Nanobody recognition of a bacterial FlgD/Vpr Ig-like domain

How does a binder cover a surface where nonpolar side chains sit beside charges of both signs? This site on a bacterial FlgD/Vpr Ig-like domain-containing protein lies mostly on strands, and burying it takes water away from polar groups that then need new partners.

Target sequence: MERTGEYAVRPARHRLYQNSPNPFNEKTTIRFEIPQTGLVSLCIYNVSGQLLRELMHGYRNAGCYRVTWDGRDSLGRSVASGVYFYSLKATGYRETRKMVLLR

Starting nanobody: QVQLQESGGGLVQAGGSLRLSCAASGGVSSIASMAWFRQAPGKAREFAAGIRVITEYTDYEDSVKGRFTISRDNAKNTMYLQMNSLKPEDTAVYYCAADQGFGDRGLSKEEDYDYWGKGTQVTVSS

Predicted complex (target, then binder):
Amino acid sequence: MERTGEYAVRPARHRLYQNSPNPFNEKTTIRFEIPQTGLVSLCIYNVSGQLLRELMHGYRNAGCYRVTWDGRDSLGRSVASGVYFYSLKATGYRETRKMVLLR
Amino acid sequence: QVQLQESGGGLVQAGGSLRLSCAASGGVSSIASMAWFRQAPGKAREFAAGIRVITEYTDYEDSVKGRFTISRDNAKNTMYLQMNSLKPEDTAVYYCAADQGFGDRGLSKEEDYDYWGKGTQVTVSS
Repeated sequence: MERTGEYAVRPARHRLYQNSPNPFNEKTTIRFEIPQTGLVSLCIYNVSGQLLRELMHGYRNAGCYRVTWDGRDSLGRSVASGVYFYSLKATGYRETRKMVLLR
Repeated sequence: QVQLQESGGGLVQAGGSLRLSCAASGGVSSIASMAWFRQAPGKAREFAAGIRVITEYTDYEDSVKGRFTISRDNAKNTMYLQMNSLKPEDTAVYYCAADQGFGDRGLSKEEDYDYWGKGTQVTVSS
């Protein structure tokens, strides 16, 4: 379970951070902030735009979040080395960033 | 509080089609996923199909793949199940369910759904 709404200070705006480590070989952590309670999704896509994994979906309180991706798709299969994208969607907000997997 | 109302059930001949509807009302802005479950006489309630509100990702139980299609009209907060090529084995009470995304990350786990309709009977005669 990701840490939700535990911070004393509510974020003032949406923010999607660069994953760390990047590049990564086994797992990476993605941080983001949402300033208002609502529906949120954080998804992994390949370069063709195919959805590989939903790391988070659902109704979430305003707060700061950290989510780990282990380089596996929705069926638990390891994906190949390469470039991948993670996309945060929330009410009125969408941002996508690039990450690099090197196995 | 979210309320779900199923409709569209009934009696149909094998090989026929039905379209089920599930209208959501109340706190609908908090619904992250919706699904259809079904319960045949004397059996446990089982997943049939599910859909994510944001991404529109869908999942189906193997025995209905290719025959059932789940969809959603976001403007009407209504989910549909188009059931084609119906078989007597599809006879069941069909329940609409909705969740806020706090449970398991898959669509198929009954325990992840917070809100349930009363169900609609589908009977497929041979």

Numbering runs sequentially along each chain, and residues belong to the binder unless marked as the target's. All structures and outcomes here are computed predictions, untested by experiment.

Initially, CDR1 rests S30 on target Y59 and A32 on target G58. In CDR2, R52 pairs with target E54, and I54 lies against target L39, V40, S41 and K89. CDR3 makes backbone hydrogen bonds to target Y59 and R60. Each design modifies the incumbent, the best binder so far.

Characterise the binding outcome of S29N, V53I and F102L.

Prediction: Impaired binding. The original residues, one in each CDR, only graze target L39, Y59 and R60. The variant cannot be placed reliably, and such light contacts do not explain the loss.

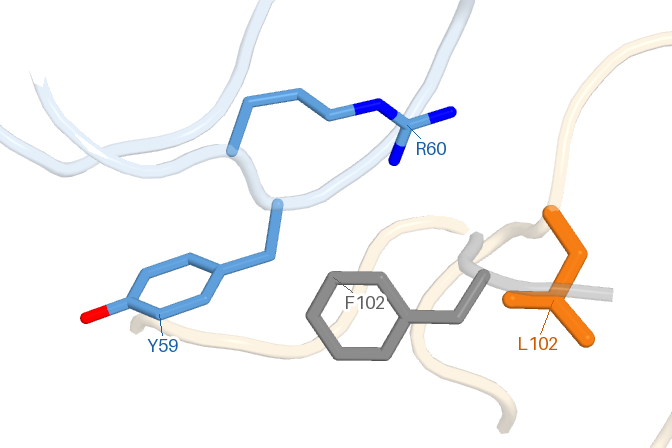
F102L beside target Y59 and R60, with the old side chain gray, the new one orange and target residues blue. In every panel, a dashed line is a polar contact in that particular model; the text counts only contacts that most of the models share.

Would the S33D, I54Q, R105K variant be preferred over the incumbent for engaging the target?

Prediction: No, the incumbent binds better. The variant's pose is uncertain. Glutamine puts a polar amide where I54 meets target L39 and V40, a plausible cost, though the other replacements near target H57 may contribute.

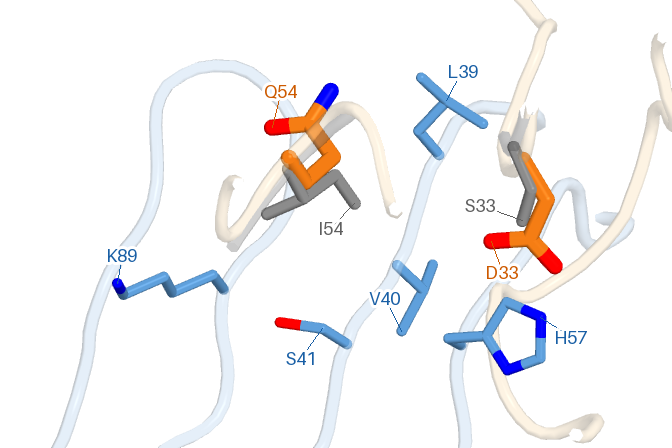
I54Q and S33D, overlaid on the earlier pose, with target L39, V40, S41, H57 and K89.

Is the nanobody a worse binder than the incumbent after Y57R, F102T and D114A?

Prediction: No, it binds far better and becomes the incumbent. In CDR2, Y57 has no steady contact, whereas R57 forms a salt bridge with target E54. In CDR3, position 102 shifts its light touch to target H57, and 114 stays out of contact. I54 and T55 gain backbone hydrogen bonds to target H57, while R52 loses its hydrogen bond there. Better seating of CDR2 may explain the gain, but no single replacement can claim it.

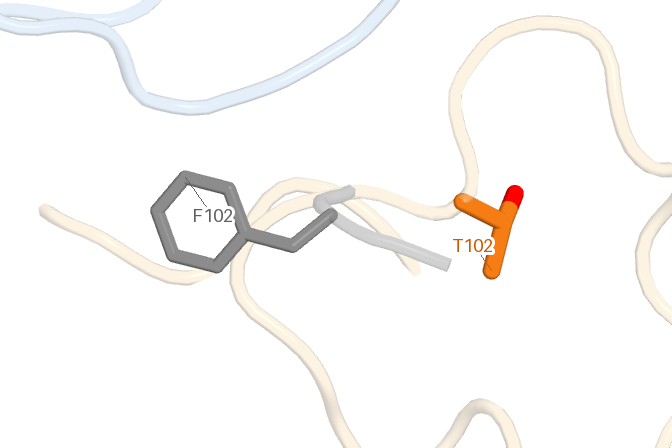
F102T, with the old binder overlaid on the new pose.

Characterise the binding outcome of R52P and R57V.

Prediction: Greatly impaired binding, with no dependable pose. Both arginines that pair with target E54 are removed, probably leaving its charge poorly compensated. Proline may also distort CDR2.

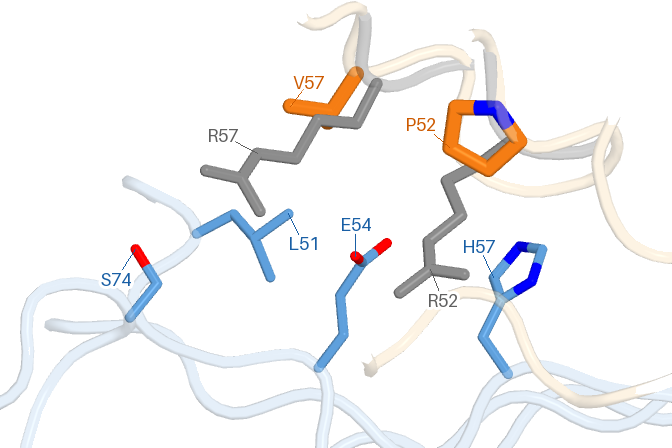
R52P and R57V, overlaid on the earlier pose, with target L51, E54, H57 and S74.

Would a design with T55S, D99H and D104L be preferred over the incumbent?

Prediction: No, the incumbent binds far better. Its D104, in CDR3, forms a salt bridge with target R53 that leucine cannot make. T55 hydrogen-bonds to target E54 and leans on target H57, where losing a methyl could loosen the fit. Without a reliable pose, both explanations are tentative.

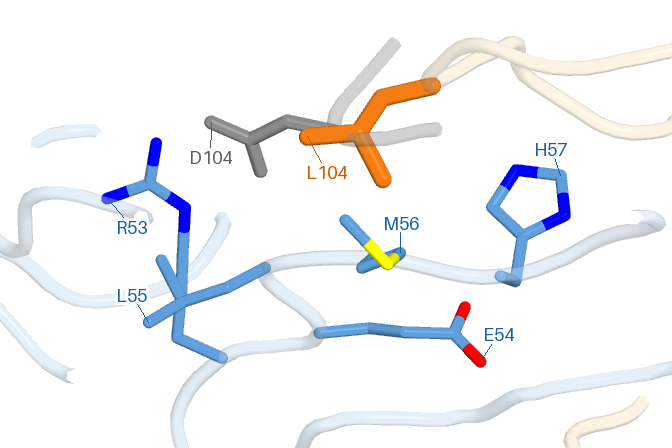
D104L with target R53, E54, L55, M56 and H57.

Is binding worse after V28T and S108T?

Prediction: No, it is about the same, and the incumbent stays. Neither the CDR1 nor the CDR3 position touches the target steadily, before or after.

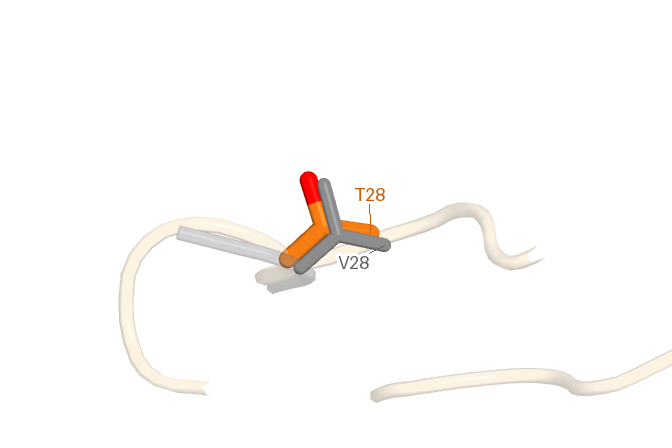
Close-up of V28T.

Characterise the binding outcome of D99N, Q100R and L107Y.

Prediction: Improved binding, so these CDR3 replacements are kept. Position 100 retains its main-chain hydrogen bond with target Y59 but stops packing against it, while A32 gains contact with target H57. Positions 99 and 107 remain without steady partners, so the contacts leave the cause unclear.

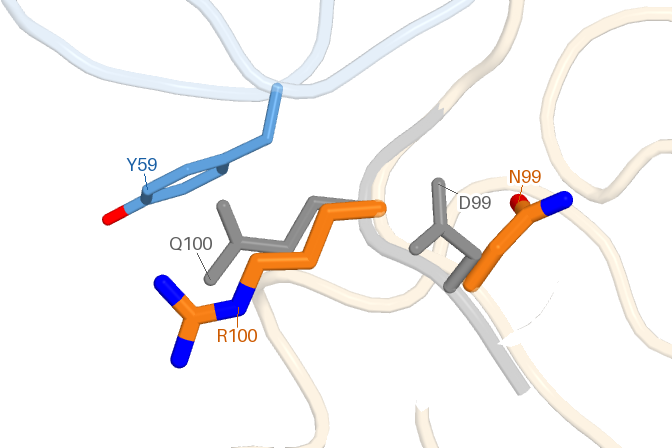
Q100R and D99N with target Y59.

Would the S30L, D104F variant be preferred over the incumbent?

Prediction: No, the incumbent binds far better. The variant finds no convincing pose. Phenylalanine cannot replace the charge pairing of D104 with target R53, and leucine may be too bulky where S30 meets target Y59.

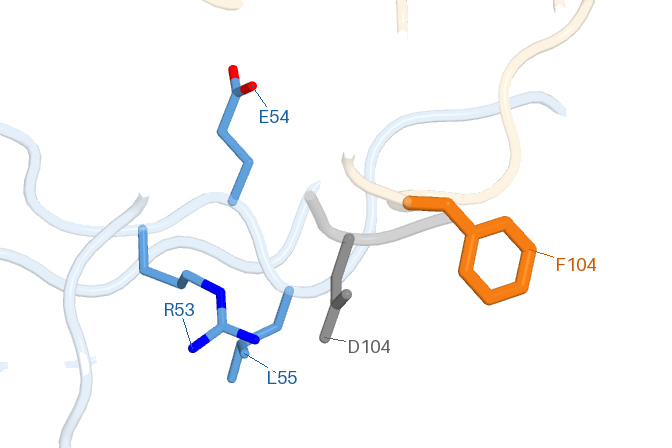
D104F, overlaid on the earlier pose, with target R53, E54 and L55.

Is the nanobody a worse binder after S29I, S30G and R52P?

Prediction: Yes, it binds far worse, and its placement is uncertain. Proline removes the R52 side chain that pairs with target E54 and lies on target H57. Glycine removes the serine side chain beside target Y59. Either loss could matter, while S29 has little contact to lose.

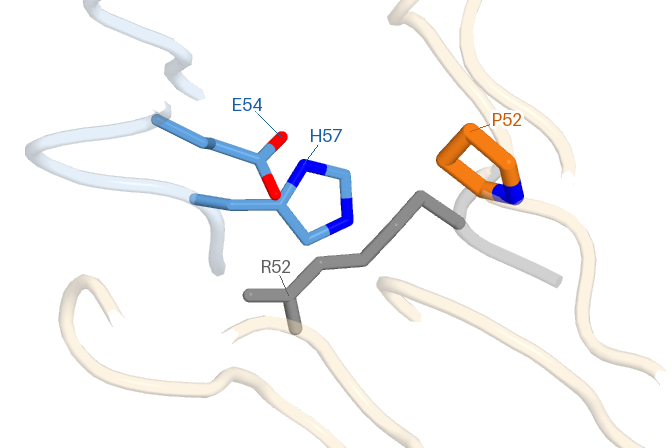
R52P with target E54 and H57.

Characterise the binding outcome of S30D, I31F and T102R.

Prediction: Greatly impaired binding. Where S30 rests on target Y59, D30 only skims it, perhaps because a carboxylate is costly to bury against an aromatic ring. The larger F31 still just brushes target L39, and position 102 trades a faint contact with target H57 for one with target R60.

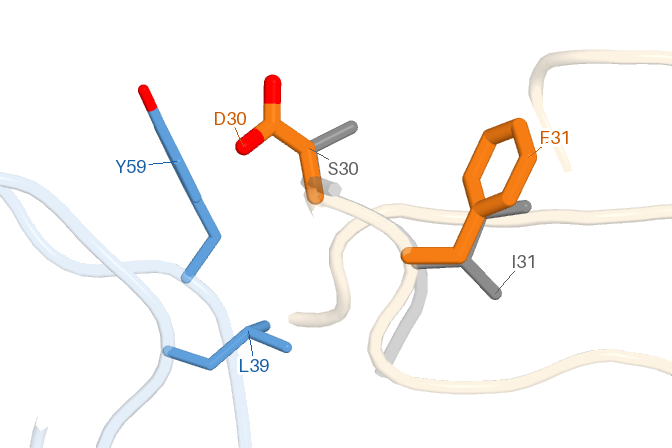
S30D and I31F with target L39 and Y59.

Would the S29T, I54R, G101D variant be preferred for engaging the target?

Prediction: No, the incumbent binds far better. No trustworthy pose emerges, but arginine would bring a long, charged chain into the partly nonpolar seat of I54, beside target K89. Aspartate may also crowd CDR3 where G101 passes target H57 and G58.

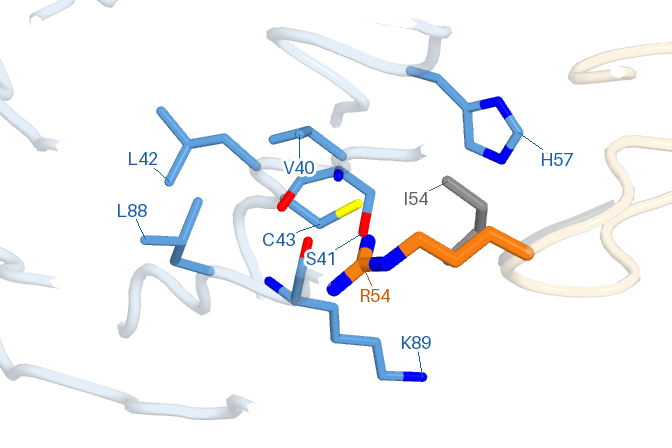
I54R, overlaid on the earlier pose, with target V40, S41, L42, C43, H57, L88 and K89.

Is binding worse after R100K and D112N?

Prediction: No, it is better, and this design becomes the incumbent. K100 keeps the main-chain bond with target Y59, and position 112, also in CDR3, remains without steady contact. D104 leaves target L55, settles against target E54 and S74, and hydrogen-bonds to the backbone of target E54. That adjustment may explain the gain. R57 loses its salt bridge with target E54, so that pairing appears dispensable here.

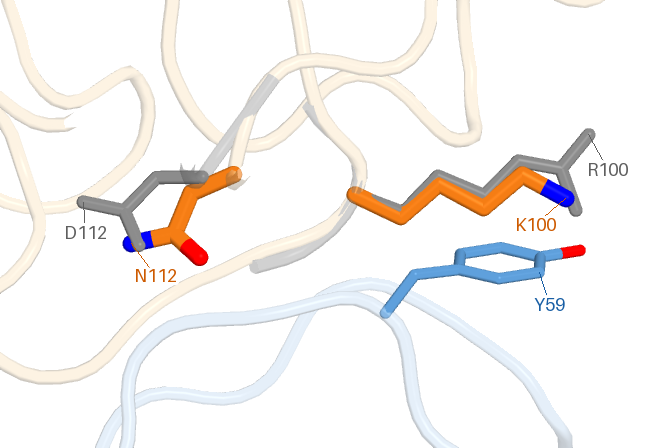
R100K and D112N with target Y59.

Characterise the binding outcome of R52K, G101V and D104S.

Prediction: Greatly impaired binding. K52 preserves the salt bridge with target E54, and V101 touches the target only lightly. S104, however, loses all the aspartate's contacts, including the pairing with target R53, and R105 loses its bond to the backbone of target D73. These CDR3 losses are the likeliest cause, apparently outweighing new R57 packing against target L51 and a main-chain bond between T102 and target H57.

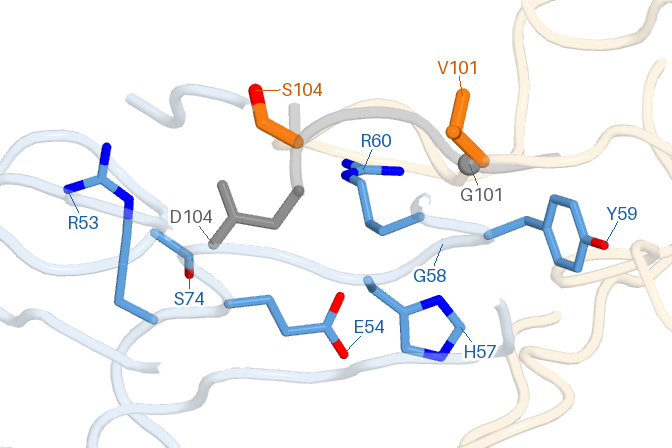
D104S and G101V with target R53, E54, H57, G58, Y59, R60 and S74.

Would a design with S29D, I54P and D104Y be preferred over the incumbent?

Prediction: No, the incumbent binds far better. The variant's pose is unresolved. Proline lacks an amide hydrogen and constrains the backbone, which could disrupt the I54 bond to target H57. Tyrosine offers no negative charge to target R53.

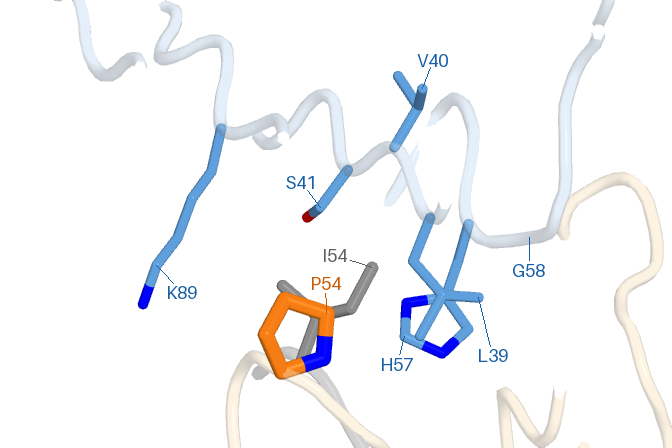
I54P with target L39, V40, S41, H57, G58 and K89.

Is the nanobody a worse binder after S30N, V53I and I54F?

Prediction: Yes, it binds far worse, with no settled pose. Phenylalanine keeps position 54 nonpolar, but its ring may not fit where isoleucine does. Asparagine beside target Y59, or added bulk at the lightly engaged position 53, could also contribute.

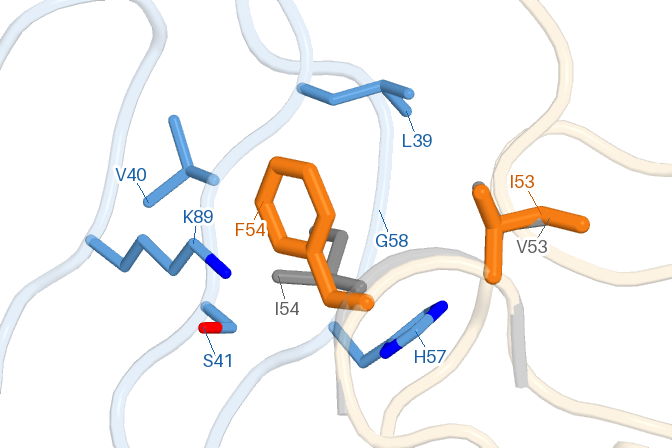
I54F and V53I with target L39, V40, S41, H57, G58 and K89.

Characterise the binding outcome of I54S and R105T.

Prediction: Greatly impaired binding, without a reliable pose. Serine gives up most of the nonpolar surface of I54. Threonine is probably too short to reach the backbone of target D73 and S74, where R105 hydrogen-bonds despite the nearby positive charge of target R53.

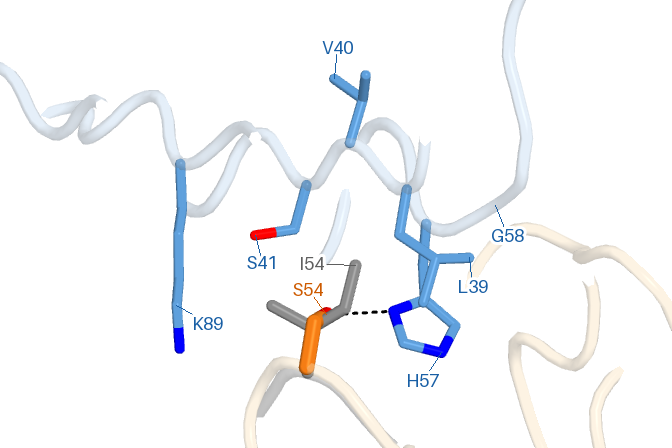
I54S with target L39, V40, S41, H57, G58 and K89.

Would the S33T, I54S, R105W variant be preferred over the incumbent?

Prediction: No, the incumbent binds far better. The variant cannot be positioned with confidence. Serine again offers little packing at 54, and tryptophan restores bulk at 105 without arginine's array of hydrogen-bond donors. S33 only grazes target H57, so its role is unclear.

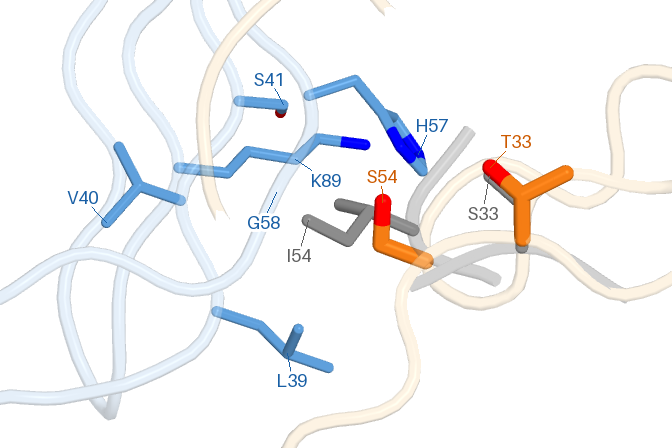
I54S and S33T, overlaid on the earlier pose, with target L39, V40, S41, H57, G58 and K89.

Is binding worse after A32L and R105Q?

Prediction: Yes, it is far worse, and the pose is uncertain. A32 sits against target G58, where leucine may lack room. The shorter, neutral glutamine may also fail to hold the target loop at D73 and S74.

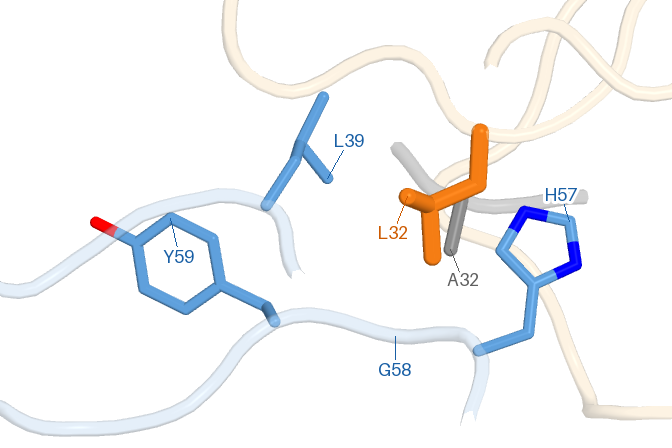
A32L with target L39, H57, G58 and Y59.

The best design overall carries Y57R, D99N, Q100K, F102T, L107Y, D112N and D114A. Its interface is modelled with confidence, and it is predicted to bind far better than the starting nanobody.

Final sequence: QVQLQESGGGLVQAGGSLRLSCAASGGVSSIASMAWFRQAPGKAREFAAGIRVITERTDYEDSVKGRFTISRDNAKNTMYLQMNSLKPEDTAVYYCAANKGTGDRGYSKEENYAYWGKGTQVTVSS

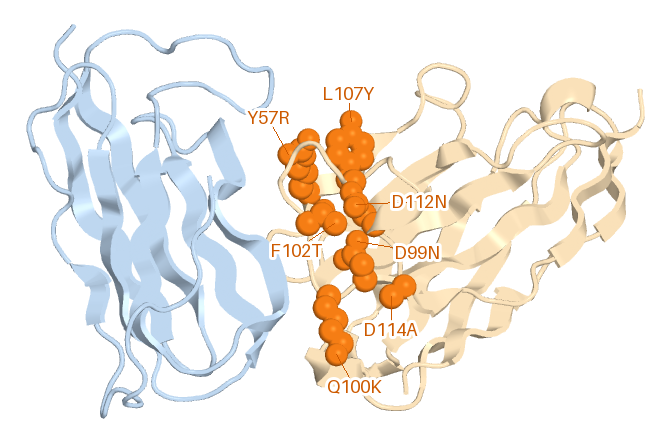
The final complex, with the target pale blue, the binder pale orange and side chains that differ from the start as orange spheres.

What does this target want from a binder? The predictions favor a branched nonpolar side chain at 54 against target L39 and V40, with I54 and T55 making backbone hydrogen bonds to target H57. They favor matching the target's adjacent opposite charges, with a positive residue at 52 for target E54 and aspartate at 104 for target R53, while arginine at 105 reaches the backbone of target D73 and S74. Small residues at 30 and 32 suit target Y59 and G58. Position 100 holds target Y59 through its backbone, whether it is glutamine, arginine or lysine.

The predictions disfavor designs with proline at 52 or 54, polar or aromatic residues at 54, an uncharged residue at 104, loss of arginine at 105, or replacement of S30 or A32. Because the replacements come in groups, each of these preferences remains an inference.